# Mutating a nanobody against an ATP-binding protein

Target, an ATP-binding protein (possibly a single domain of it): MSEKLVIRKEATLEELDSILDAVEDFGEREDWPPAVLFKAKLAIEEMGINVAKHGRVDKAPHIEITVTSDPDALTIGIEDDGRPFDPLHDAPPPDLTSPIEDRPIGGLGIHFVREMMDEMTYRHEDGKNCLALTLNRVE

Starting nanobody, numbered sequentially: EVQLVESGGGLVQTGGSLRLSCTASGSISRFYLMGWYRQVPGTQYELVAGITRDGLTIYEDSVKGRFTISRDNAKNTLYLQMNSLKPEDTGMYYCAGLERSTLEESWGQGTQVTVSS

Structure prediction before any mutation:
Amino acid sequence: MSEKLVIRKEATLEELDSILDAVEDFGEREDWPPAVLFKAKLAIEEMGINVAKHGRVDKAPHIEITVTSDPDALTIGIEDDGRPFDPLHDAPPPDLTSPIEDRPIGGLGIHFVREMMDEMTYRHEDGKNCLALTLNRVE
Amino acid sequence: EVQLVESGGGLVQTGGSLRLSCTASGSISRFYLMGWYRQVPGTQYELVAGITRDGLTIYEDSVKGRFTISRDNAKNTLYLQMNSLKPEDTGMYYCAGLERSTLEESWGQGTQVTVSS
Repeated sequence: MSEKLVIRKEATLEELDSILDAVEDFGEREDWPPAVLFKAKLAIEEMGINVAKHGRVDKAPHIEITVTSDPDALTIGIEDDGRPFDPLHDAPPPDLTSPIEDRPIGGLGIHFVREMMDEMTYRHEDGKNCLALTLNRVE
Repeated sequence: EVQLVESGGGLVQTGGSLRLSCTASGSISRFYLMGWYRQVPGTQYELVAGITRDGLTIYEDSVKGRFTISRDNAKNTLYLQMNSLKPEDTGMYYCAGLERSTLEESWGQGTQVTVSS
């Protein structure tokens, strides 16, 4: 039987810390291996930071985190109502020719998440960015 | 603003080794993620290796088993040990760091690596 955690907050750094605490508590209750818990938290943190940055000039967008814990894997759903952003294809390469203030943000973190997750898919539906991440618990 | 300065590049024969260093003007402990990017002629920039503050590492498939990333917080230095170098490893190598407070990546100016056949 799967267990589920659903969190909805404004995408601010303060609220992200609250989300990460809730995920840690959930992973401990679900007896996740330490490496799995670490990867889940880093993925949520990096994607949450990117969501917050998309709303920097506007009010913070809302973010919804859904964590589904199964014996063999966990699935992390991350939805936000910010500007469309596909982390699989829109993460820009480094650009040393632009002024520092114009350079892309979060490229290193997105690359880490892509390397750590067993699956990562993106879609844009109903005005929301919908990201799905899978992390296998068996090895 | 922390400055990152790469060194250790150069010309080396196929099968050789180089150790790249990236020294920060401030504390590298402020970066929760650090990494090495490269631009190989004819390609886009790619992440070669990355390391978290806690020591978790990732590597691009083409360099696994040949390259090792490490960080020494006491020396404010990030390293990339490159072994069994191939001509396709030729490129400009950049050190990068990501700190949470600014939400921006810091980049060095790069160091050239040239691997001759």

All structures were modelled, and all binding effects were predicted from those models rather than measured.

## 1. L98I

L98I ranked about the same as the starting nanobody, which remained the current lead. In CDR3, leucine had only grazed target E46, L108 and G109, whereas isoleucine rested against L108. The closer hydrophobic contact brought no evident advantage.

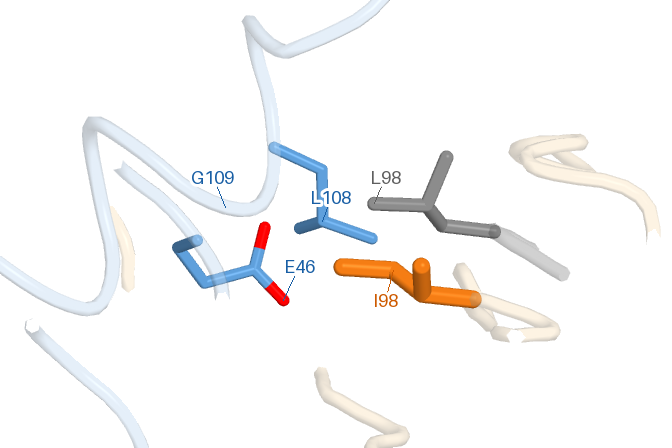
L98I beside target E46, L108 and G109, with the old side chain gray, the new one orange and target residues blue. These views use one predicted model apiece and draw its polar contacts as dashes; only those that persist from model to model count as bonds in the text.

## 2. L56I

The L56I mutant tied with the current lead and was set aside. Both isomers lay against target F38 from CDR2, suggesting that this aromatic surface accepted either branching pattern.

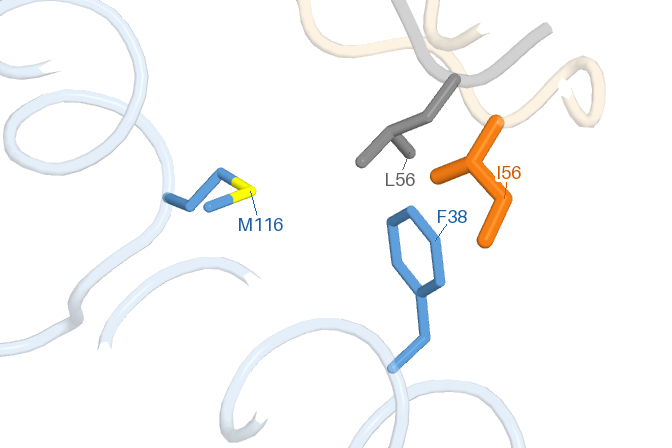
L56I with target F38 and M116.

## 3. A96S

A96S left the ranking essentially unchanged and was not kept. At the base of CDR3, alanine and serine alike only brushed target L108, so the added hydroxyl apparently had little to offer. Elsewhere, binder L103 gained contact with target L13.

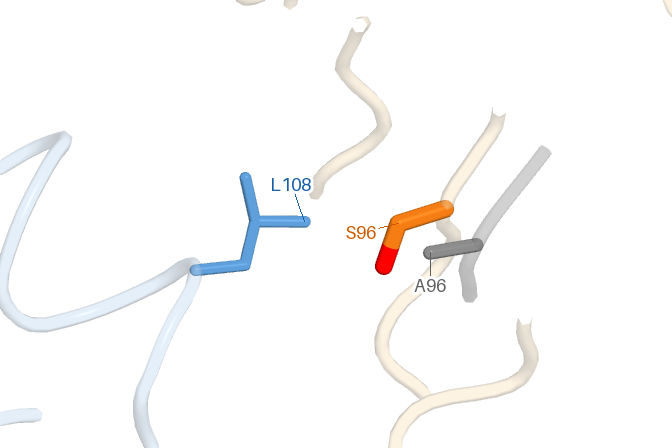
A96S with target L108.

## 4. L33V

With L33V, the nanobody performed on a par with the current lead, so leucine stayed. This CDR1 side chain exchanged target L108 and F112 for target L42, while neighbouring contacts also adjusted. One hydrophobic arrangement seemingly substituted for another.

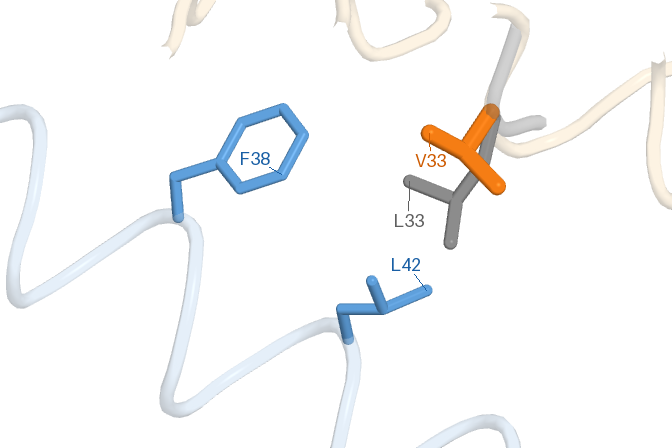
L33V with target F38 and L42, the old binder overlaid on the new pose.

## 5. Y32K

Y32K ranked better and became the current lead. The CDR1 tyrosine had leaned on target E46 and hydrogen-bonded to it; lysine formed salt bridges with both E45 and E46. A flexible, positive side chain probably suited these adjacent helical glutamates better than a neutral ring. The gain came even though binder R100 lost its salt bridge to target D17.

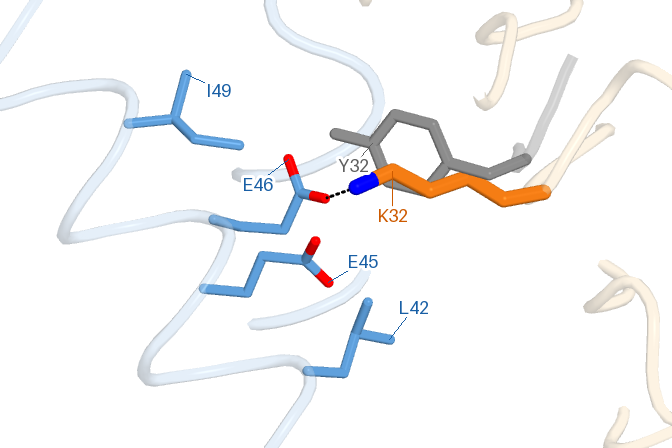
Y32K with target L42, E45, E46 and I49.

## 6. I51R/G97D/E105L

I51R/G97D/E105L ranked far worse and was discarded. Binder I51 and G97 had lightly touched target F112 and L108, respectively, while binder E105 had hydrogen-bonded to the backbone of target G106 and L108. The mutant could not be placed reliably, leaving its contacts unknown. New charges near hydrophobic residues or the loss of a hydrogen-bond acceptor could have hurt, but no single mutation could be blamed.

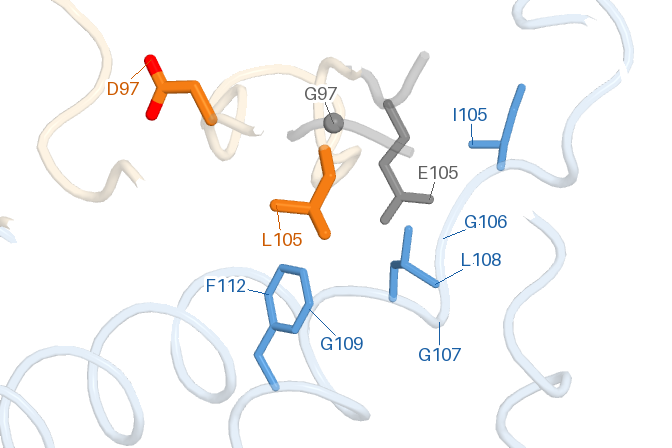
E105L and G97D with target I105, G106, G107, L108, G109 and F112.

## 7. L103Q

L103Q outperformed the current lead in silico and was carried forward alongside Y32K. Like leucine, the CDR3 glutamine lay against target I49, and its backbone now hydrogen-bonded to target K53. Binder D54 and L98 also settled against target F38 and L108, respectively. Glutamine may have suited this partly polar patch because it preserved packing while presenting an amide.

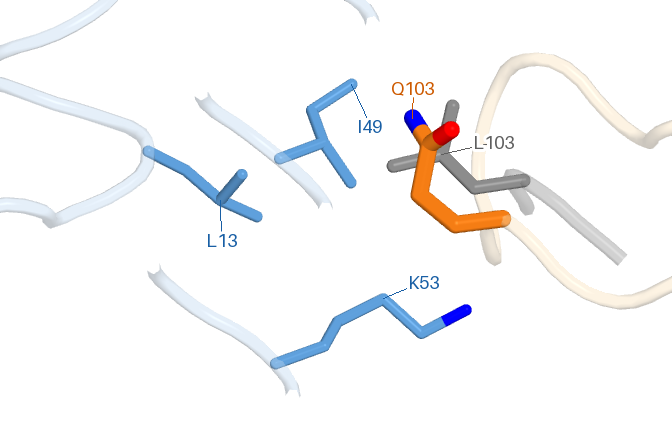
L103Q with target L13, I49 and K53.

## 8. E105D

E105D made no appreciable difference to the ranking, and the current lead stood. The CDR3 aspartate retained glutamate's hydrogen bonds to the backbone of target G107 and L108 but lost its packing against G106 and L108. The shorter carboxylate apparently reached this loop well enough.

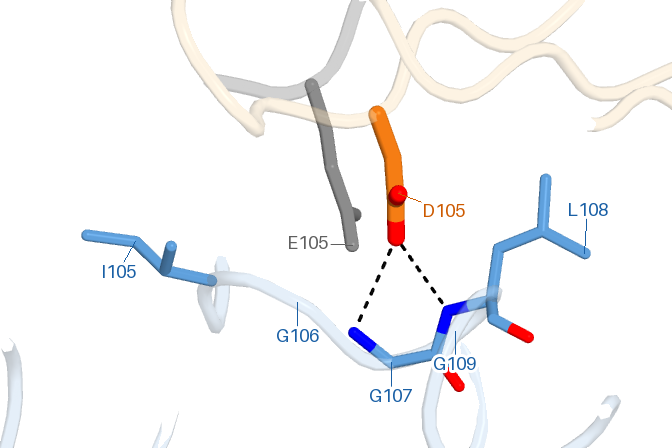
E105D with target I105 through G109.

## 9. E104P

The E104P mutant ranked level with the current lead and was not adopted. Glutamate had made no lasting target contact from this CDR3 position, whereas proline met target R103 and I105. Losses elsewhere, including the contact of binder Q103 with target I49, may have offset that gain.

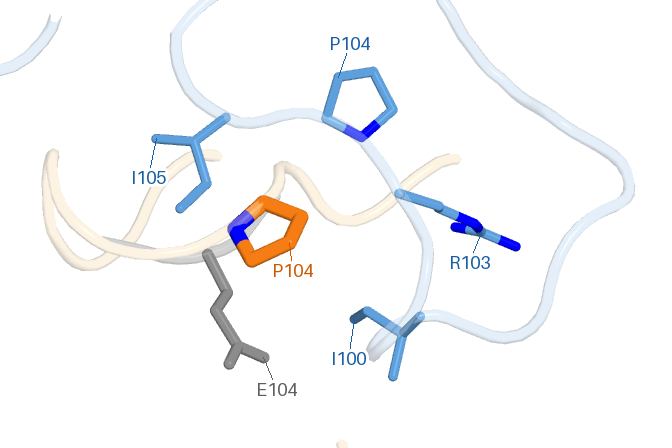
E104P with target I100, R103, P104 and I105, the old binder overlaid on the new pose.

## 10. G50V

G50V underperformed in silico by a wide margin and was dropped. The CDR2 glycine had scarcely reached target F112. Valine pressed against F112 and M116, but the pose shifted, separating binder L47, D54 and L56 from target H111, F38 and K39, respectively. The lack of a side chain had probably let the surfaces sit close together.

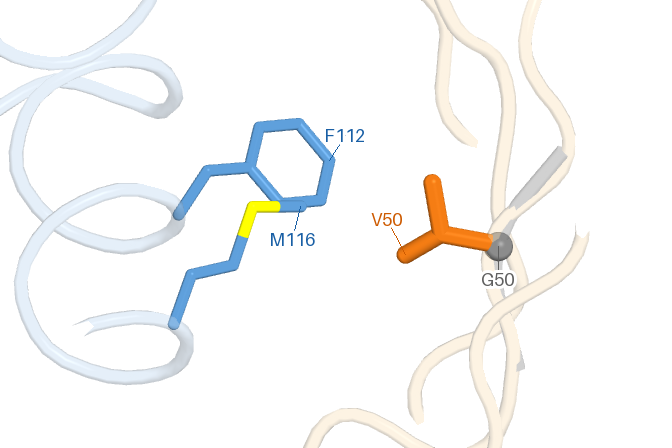
G50V with target F112 and M116, the old binder overlaid on the new pose.

## 11. G50L

G50L also ranked far worse, so glycine remained. Leucine turned the faint contact with target F112 into firm packing, but the nanobody moved: binder I58 lost target F112, and binder L47 again lost target H111. Together with valine, this suggested too little room for added bulk.

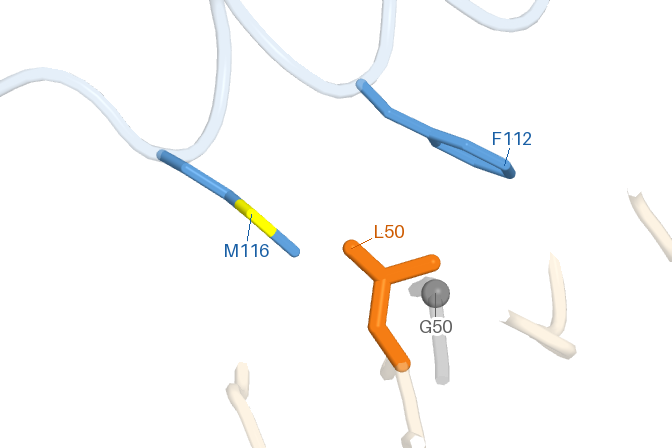
G50L with target F112 and M116.

## 12. K32N/G50R/I58T

K32N/G50R/I58T greatly underperformed the current lead in silico and was rejected. Binder K32 had paired with target E45 and E46, and CDR2 residue I58 had rested on target F112 and E115. No dependable pose emerged for the mutant. Crowding by arginine at position 50 would fit the earlier results, although the lost lysine charge or the smaller, polar threonine could also have contributed.

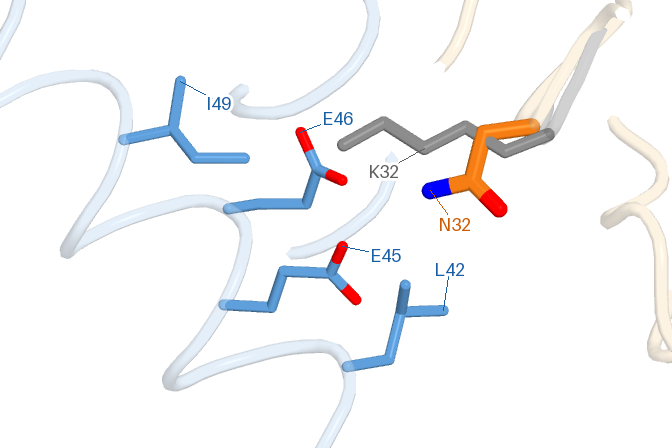
K32N with target L42, E45, E46 and I49, the mutant overlaid on the earlier design's pose.

## 13. T52L/D54S/E105D

T52L/D54S/E105D ranked better, and all three mutations entered the current lead. In CDR2, L52 kept threonine's contact with target F38 and added L42, while S54 gave up aspartate's contact with F38 and only skimmed target E24 and K41. Binder D105 still lay against target G106 and L108, without the earlier backbone hydrogen bonds.

The pose shifted, bringing binder L33 onto target F38 and binder Y37 onto target F112, while binder K32 lost its salt bridge to target E45. Better hydrophobic coverage was a plausible explanation. E105D alone had been neutral, but the credit could not be assigned to any one mutation.

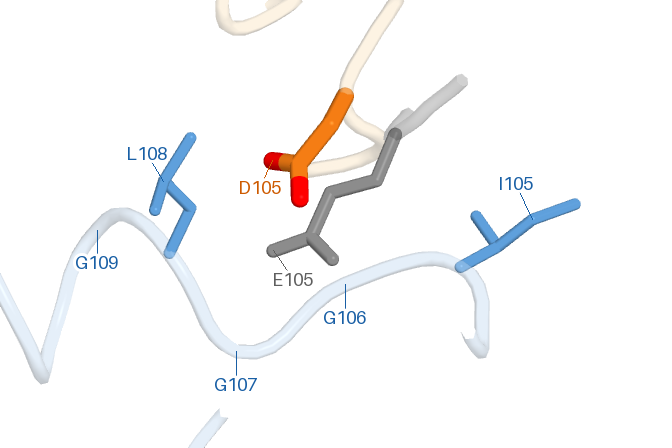
E105D with target I105 through G109.

## 14. L52S

The L52S mutant ranked worse, and leucine was retained. Serine still touched target F38 but lost L42. As the pose shifted, binder L33 left target F38 and binder Y37 left target F112. Binder K32 regained its salt bridge to target E45, which apparently could not compensate for the missing hydrophobic bulk.

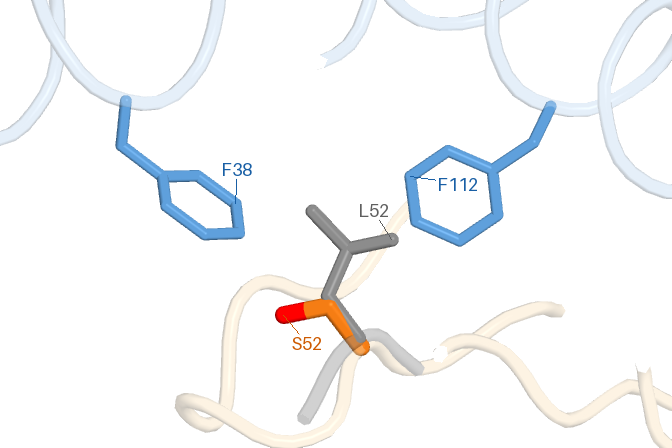
L52S with target F38 and F112, the old binder overlaid on the new pose.

## 15. L33G/I58L/Q103L

L33G/I58L/Q103L ranked far worse and was not kept. Binder L33 had covered target F38, L42 and F112, whereas glycine merely grazed F112. In the shifted pose, binder residue 58 traded target F38 and K39 for M116. Binder residue 103 lost its packing with target I49 and hydrogen bond to N50, meeting L13 and K53 instead. Uncovering the hydrophobic patch may have been costly, although the three effects were not separated.

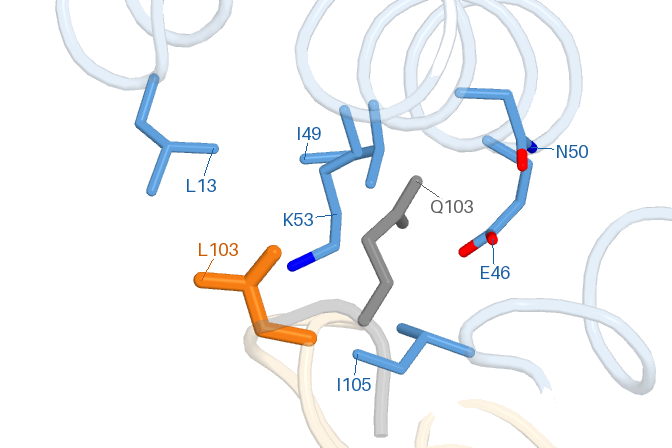
Q103L with target L13, E46, I49, N50, K53 and I105.

## What the predictions favored

The best design was mutant 13, which carried Y32K/T52L/D54S/L103Q/E105D and ranked far better than the start, with a confidently predicted interface.

Its sequence: EVQLVESGGGLVQTGGSLRLSCTASGSISRFKLMGWYRQVPGTQYELVAGILRSGLTIYEDSVKGRFTISRDNAKNTLYLQMNSLKPEDTGMYYCAGLERSTQEDSWGQGTQVTVSS

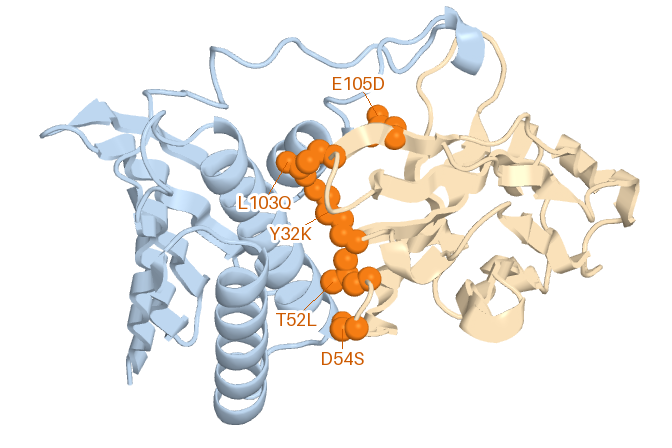
The final complex, with the target pale blue, the binder pale orange and side chains that differ from the start as orange spheres.

The predictions favored hydrophobic side chains over the target's F38, L42 and F112, supplied by binder L33, Y37, L47, L52, L56 and I58. Beside that patch, they favored positive charge: binder K32 paired with target E46, and binder R53 and R100 with target D17 and E45. Glutamine suited binder position 103, next to target I49 and N50. Binder Y45, W107 and D105 held the target loop from L96 to L108, with either acidic side chain tolerated at position 105.

Conservative swaps at binder positions 33, 56 and 98 changed little. The predictions argued against shrinking binder L52 to serine and, most clearly, against replacing binder G50 with a bulky residue, even one that made new contacts.